Mutating a nanobody against a T9SS type A sorting domain-containing protein

The target was a T9SS type A sorting domain-containing protein from Bacteroidota.

Target sequence: MVKLKDKDKEEKARIDLEAVPNPTEYFTNVIVSFDYSKGTATLYDLSGRTISRTEIKGEKTIPVDLTNLPTGIYVVEIKTDTETGGVKVIKK

Starting nanobody sequence: EVQLVESGGGLVQAGESLRLSCAASGSLSGLLAMGWYRQPPGKQREGVAAIDDDGITGYAESVKGRFAISKANAKNTVYLQMNSLRPEDTAVYYCKVLLRSGGYWGQGTQVTVSS

The two are predicted to dock like this:
């Protein structure tokens, strides 16, 4: 009889967004693991400039287009009525 | 869960320098970037500078060459050195910390540059 219990896992509940592919040359999909009804997905460059902002309405896969952006570091911030999160996206 | 304590704002004359500090407390697990935004009177909040978890920096074009961002990892503190200040730099400056779990903002500190 075996039980698996890991107390180190409880803090991750609110979570990590994933961006796939990352790095990307064109698009990445931001995967949202929580339920929500409304929010925004905002793409920033590293200076904090807003590149794009998209309203989201419960989608669990949010495409983010980086096709015409320079190689560099970008951040996607997801703000919803239930949770917020961020993910760093590397444009190649 | 993250608290941000800003300091260093004030009133200065054009051409002078100020250094802003933002100390983050609480868990910084999943840190993506730390940085500064500002809101000039009557204008929208705009990004100023940020430094990511690997130390790569980014600056708004209007501050390049005059402002320098740095962080002290041992103190979870980000600094903005603001040199050659101009009246146009007058704004409320906000610290922002972005974690994988979301963004956290300071309450802002006023910087006023008189001519």
């Amino acid at each position: 009889m075996v039980k698996l219990k890991d107390k180190d896992k409880e803090e991750k509940a609110r979570i990590d967004l994933e961006a796939v592919p990352n790095p990307t040359e064109y698009f990445t999909n931001v995967i949202v693991s929580f339920d929500y009804s409304k929010g925004t997905a905002t793409l920033y460059d590293l200076s904090g400039r807003t590149i794009s902002r998209t309203e989201i309405k419960g989608e669990k896969t949010i495409p983010v287009d980086l096709t015409n952006l320079p190689t560099g570091i970008y951040v996607v911030e997801i703000k919803t009525d239930t949770e917020t999160g961020g993910v760093k996206v590397i444009k190649k | 869960e993250v608290q941000l304590v800003e300091s260093g704002g004030g009133l200065v004359q054009a051409g002078e320098s100020l250094r802003l500090s933002c100390a983050a407390s609480g868990s910084l697990s999943g840190l993506l970037a730390m940085g500064w935004y500002r809101q000039p009177p009557g204008k929208q909040r705009e990004g100023v500078a940020a430094i990511d978890d690997d130390g790569i920096t980014g600056y708004a074009e209007s501050v390049k060459g005059r402002f320098a961002i740095s962080k002290a990892n041992a103190k979870n503190t980000v600094y903005l050195q603001m040199n050659s200040l101009r009246p146009e730099d007058t704004a409320v400056y906000y610290c922002k910390v972005l974690l994988r779990s979301g963004g956290y903002w300071g309450q802002g500190t006023q910087v006023t540059v008189s001519s």

All structures and binding effects here were computed, and only experiments could confirm them.

The first design carried G102S in the binder's CDR3, and its predicted affinity trailed far behind that of the starting nanobody. G102 had lightly brushed target E77, T84, G85 and G86, whereas the serine variant could not be placed reliably. This loop may have depended on glycine's small size or flexibility. The starting sequence remained the current lead.

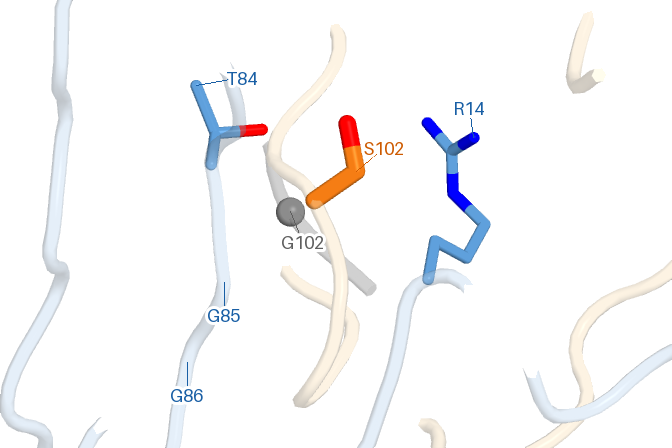
G102S on the earlier pose near target T84, G85 and G86, with the old side chain gray, the new one orange and target residues blue. Each close-up shows one of several predicted models, with close polar atoms joined by dashes; some don't hold up in repeat predictions, and the text doesn't count them.

As a result of G102Q, much of the predicted affinity was lost. Glycine's light contacts gave way to an uncertain binding mode, perhaps because the long, polar glutamine lacked room beside the target strand.

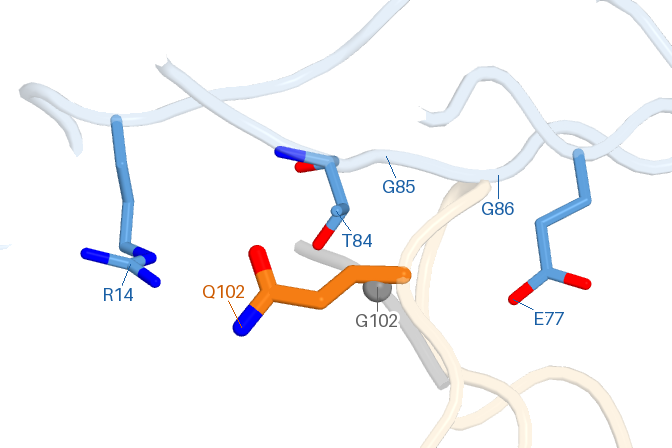
G102Q on the earlier pose near target E77, T84 and G86.

For the G58V variant in CDR2, modelled binding deteriorated sharply. G58 had grazed target loop residues L46 and S47, and valine yielded no dependable complex. Its branched side chain may have crowded that loop.

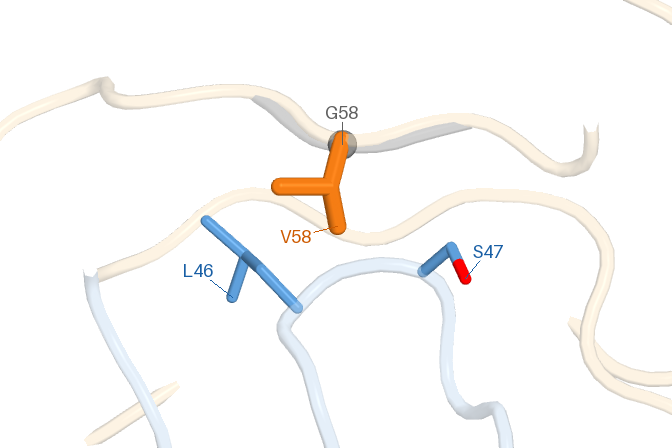
G58V on the earlier pose beside target L46 and S47.

With S29I in CDR1, interaction with the target was predicted to be disfavoured. Neither serine nor the more hydrophobic isoleucine touched the target consistently, so the contacts did not explain the loss.

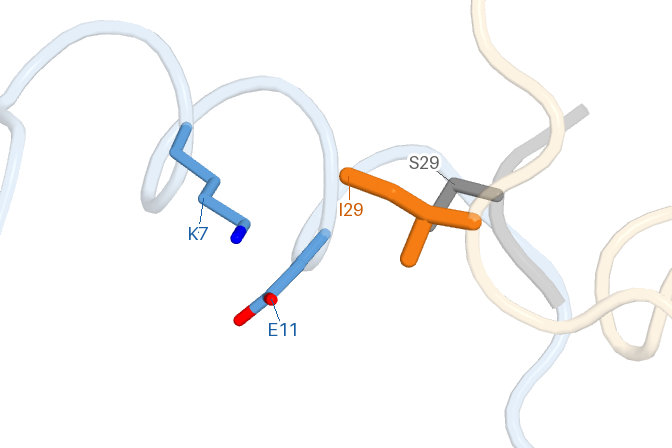
S29I with target K7 and E11.

Once the binder acquired R100H in CDR3, the complex was expected to be far less stable. R100 had formed a salt bridge with target D16, a hydrogen bond to the backbone of L17 and a backbone-to-backbone bond with G86. The variant had no clear placement. Histidine, shorter and mostly neutral, probably could not replace arginine's reach and charge.

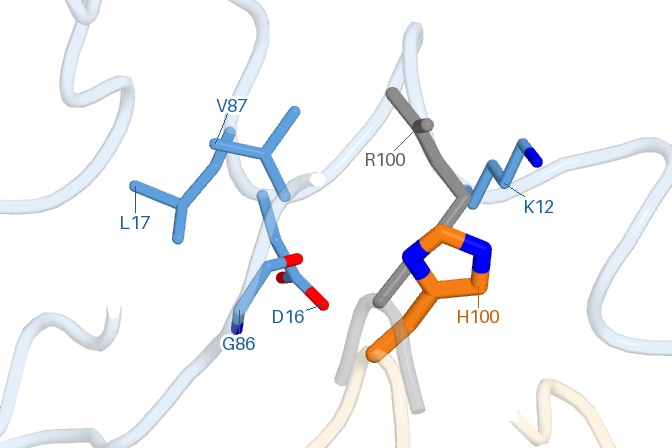
R100H with target D16, L17 and G86.

For A50Y in CDR2, the computed call was far worse. Alanine had rested against target L46, and with tyrosine no convincing arrangement emerged. A space suited to a methyl group was probably too tight for an aromatic ring.

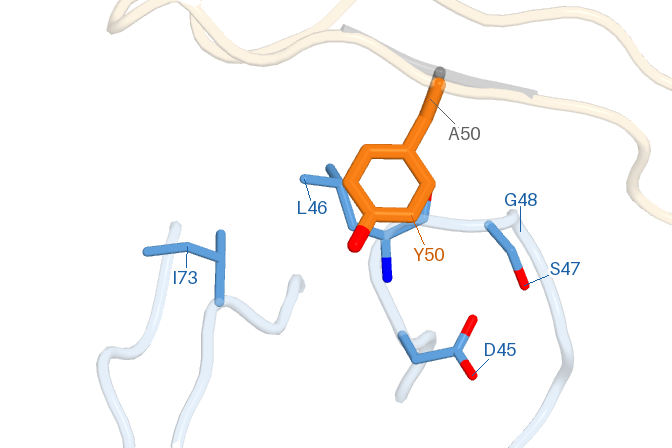
A50Y on the earlier pose near target L46, S47 and I73.

The predicted affinity conferred by G58Y fell far below that of the current lead. Glycine had skirted target L46 and S47, but tyrosine left the docking unresolved, again suggesting limited room there.

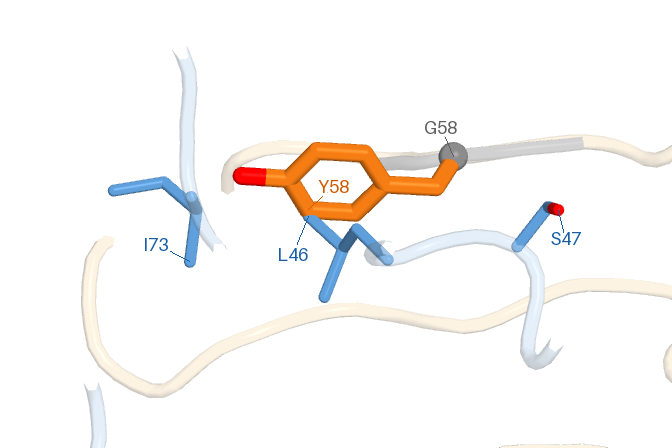
G58Y on the earlier pose near target L46, S47 and I73.

As a result of L99I in CDR3, computed affinity dropped steeply. L99 had made only glancing contact with target G86, yet the isoleucine variant found no reliable fit. Moving the side-chain branch nearer the backbone may have altered the loop's shape.

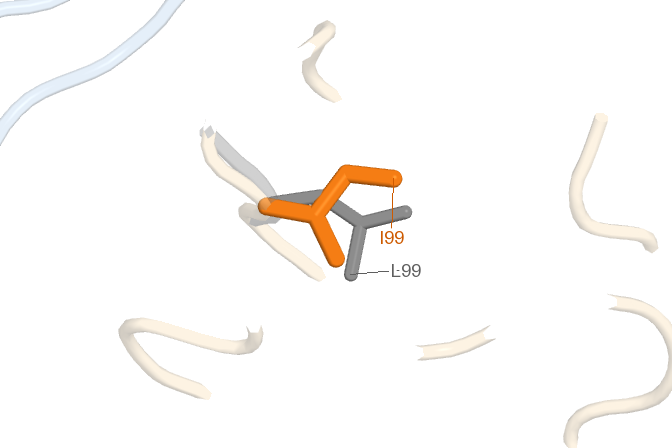
L99I on the earlier pose, with no target residue near enough to draw.

For the G58S variant, binding was predicted to deteriorate greatly. Even a small, polar replacement for the glycine beside target L46 and S47 left the complex ill defined. The position may have required either no side chain or a backbone conformation that glycine adopts most easily.

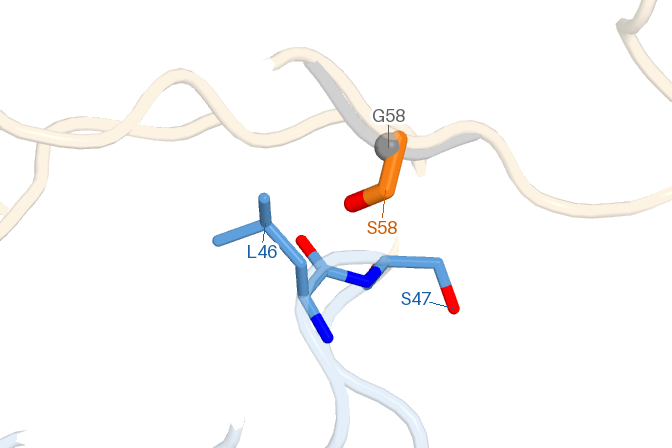
G58S on the earlier pose beside target L46 and S47.

With S101F in CDR3, the modelled interaction was essentially unaffected. Serine had leaned on target R14 and made a backbone hydrogen bond to T84. Phenylalanine lacked that bond but spread across R14, I15 and D16. Elsewhere, binder G102 gained a backbone bond with target T84, and binder I56 met target I73. The extra contacts brought no clear benefit, and the mutation was not kept.

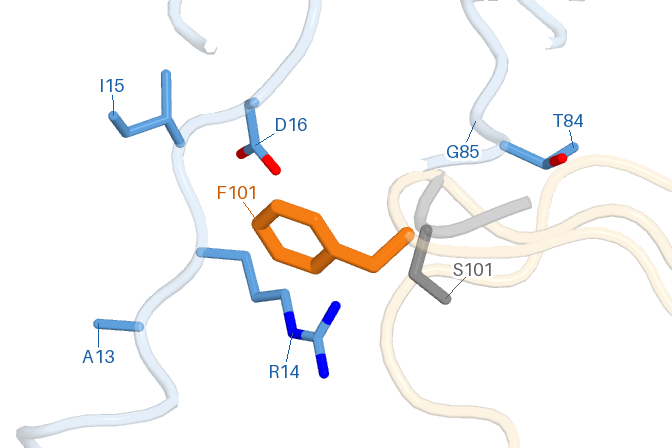
S101F with target R14, I15, D16 and T84.

When the binder acquired L99W, the predicted complex became much less stable. Leucine's faint contact with target G86 gave way to an uncertain placement. Since both isoleucine and bulky tryptophan fared poorly, leucine may have been supporting CDR3 from within the binder.

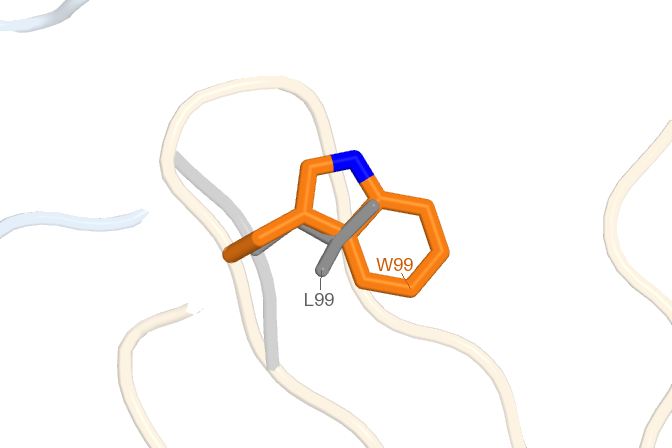
L99W on the earlier pose, with no target residue near enough to draw.

For L32I in CDR1, the computed call was better. Leucine had lain against target G86 and V87. Isoleucine kept both and added V75, while binder I56 gained contact with target I73. Its different branching apparently suited this hydrophobic strand surface. This design became the current lead.

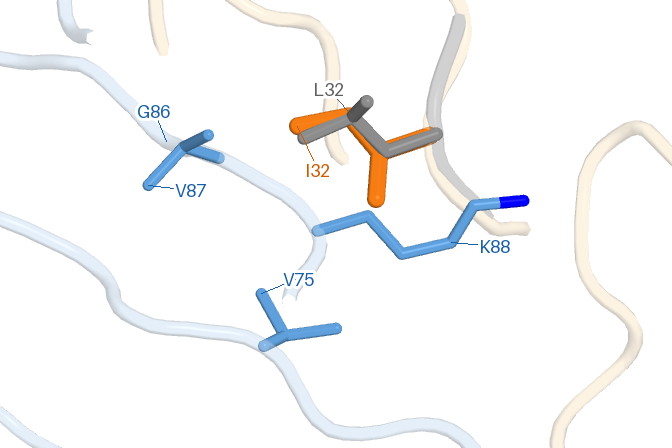
L32I with target V75, G86 and V87.

The predicted affinity conferred by adding S101Y exceeded that of the current lead. In that lead, serine only skimmed target T84 and G85, and tyrosine did likewise while also brushing R14. The firmer changes lay elsewhere: binder L99 gained a backbone hydrogen bond with target G86, binder L98 traded target V75 for G86, and binder D52 settled against target K88. The benefit may therefore have come from a reseating of the loops. S101Y was carried forward with L32I.

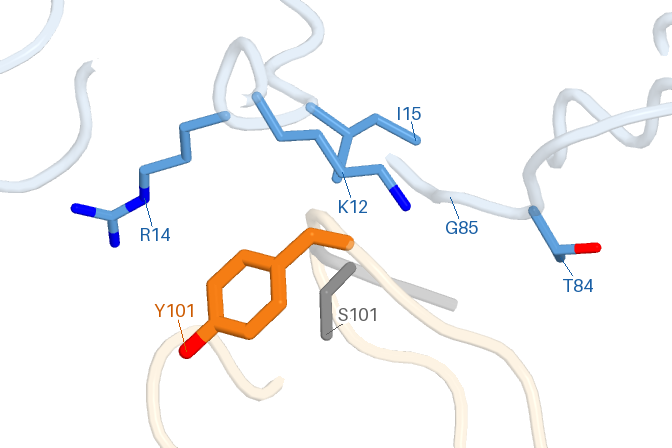
S101Y with target R14, T84 and G85.

As a result of G58T, a large part of the modelled affinity was lost. Glycine had still grazed target L46 and S47, and threonine gave no trustworthy arrangement. Like valine, tyrosine and serine, it pointed to a need for glycine itself.

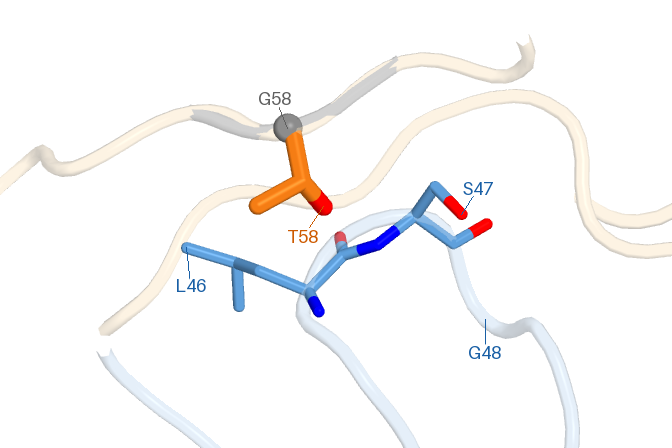
G58T on the earlier pose near target L46, S47 and G48.

For the T57N variant in CDR2, predicted binding persisted about unchanged. Both polar side chains made only marginal contact with target L46, suggesting that little rested on this exchange. The current lead kept T57.

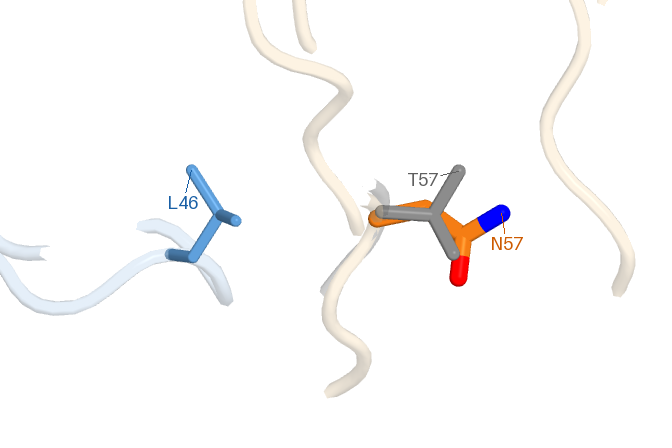
T57N beside target L46.

With A33F in CDR1, interaction with the target was predicted to be favoured. Alanine had made no lasting contact, whereas phenylalanine reached target Y44 and V75. Binder D52 shifted its packing from target K88 to L46, and framework residue V48 of the binder lost its backbone hydrogen bond with target S47. Covering an aromatic and aliphatic patch with the new ring plausibly outweighed that loss. A33F joined the current lead.

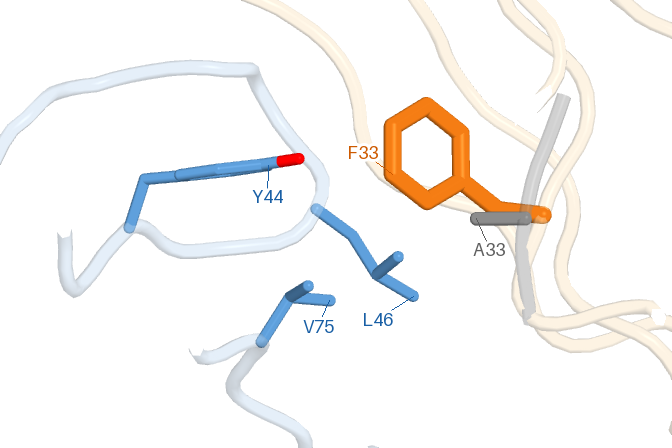
A33F with target Y44, L46 and V75.

When the binder acquired G102A, the complex was expected to be about as stable as before. Alanine preserved the backbone hydrogen bond that glycine now made with target T84, so a methyl group appeared tolerable. Serine and glutamine had been tested in the starting sequence, so either their side chains or that different setting could explain the contrast. G102 was retained.

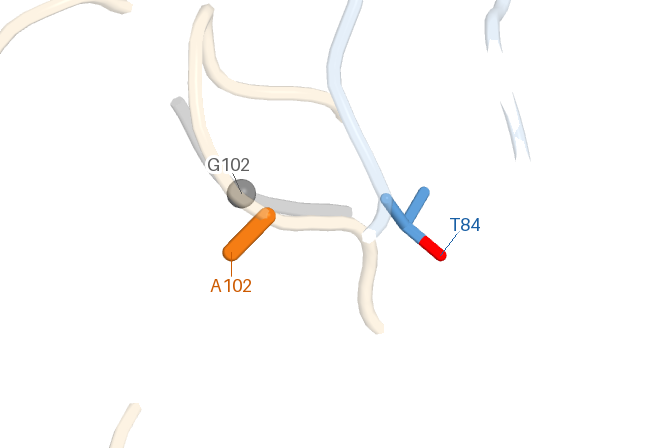
G102A beside target T84.

The best design overall combined L32I, A33F and S101Y, and was predicted to bind far better than the starting nanobody, with a confidently modelled interface.

Final sequence: EVQLVESGGGLVQAGESLRLSCAASGSLSGLIFMGWYRQPPGKQREGVAAIDDDGITGYAESVKGRFAISKANAKNTVYLQMNSLRPEDTAVYYCKVLLRYGGYWGQGTQVTVSS

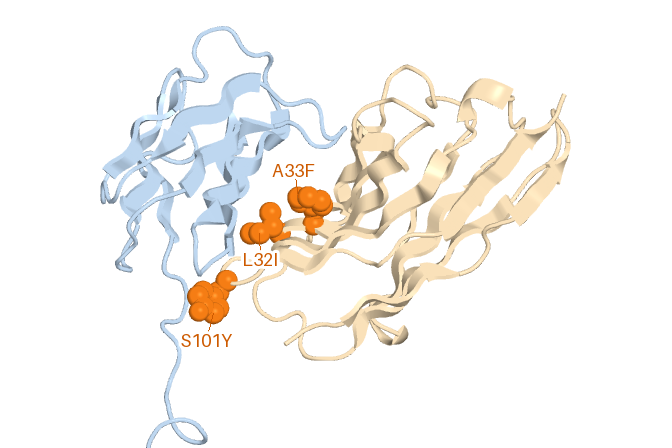
The final complex, with the target pale blue, the binder pale orange and the side chains from L32I, A33F and S101Y as orange spheres.

The predictions favoured a binder that covered the target's strands with well-fitted hydrophobic side chains: I32 on target V75 and G86, an aromatic F33 on Y44 and V75, and L98 on E77, G85 and G86. Alongside, the binder's small A50 and aliphatic I56 met target L46, with I56 also reaching I73, while framework Y37 lay on target G48.

Complementary charges accompanied this packing. Acidic binder residues D52, D53 and D54 paired with target K88, and basic binder K96 paired with target E77 and hydrogen-bonded to Y44. CDR3 held the target backbone through its own, with L99 and R100 bonded to target G86, and G102 to target T84. In the final model, binder R100 also bonded to the backbone of target L17, though its initial salt bridge with D16 was absent. That model showed binder Y101 resting on and hydrogen-bonding to target E83, a role suited to a ring bearing a hydroxyl.

The predictions also favoured keeping glycine at binder position 58, leucine at 99, arginine at 100, and glycine or alanine at 102. They argued against tyrosine at 50 and isoleucine at 29, and against assuming that a residue with little target contact was free to change.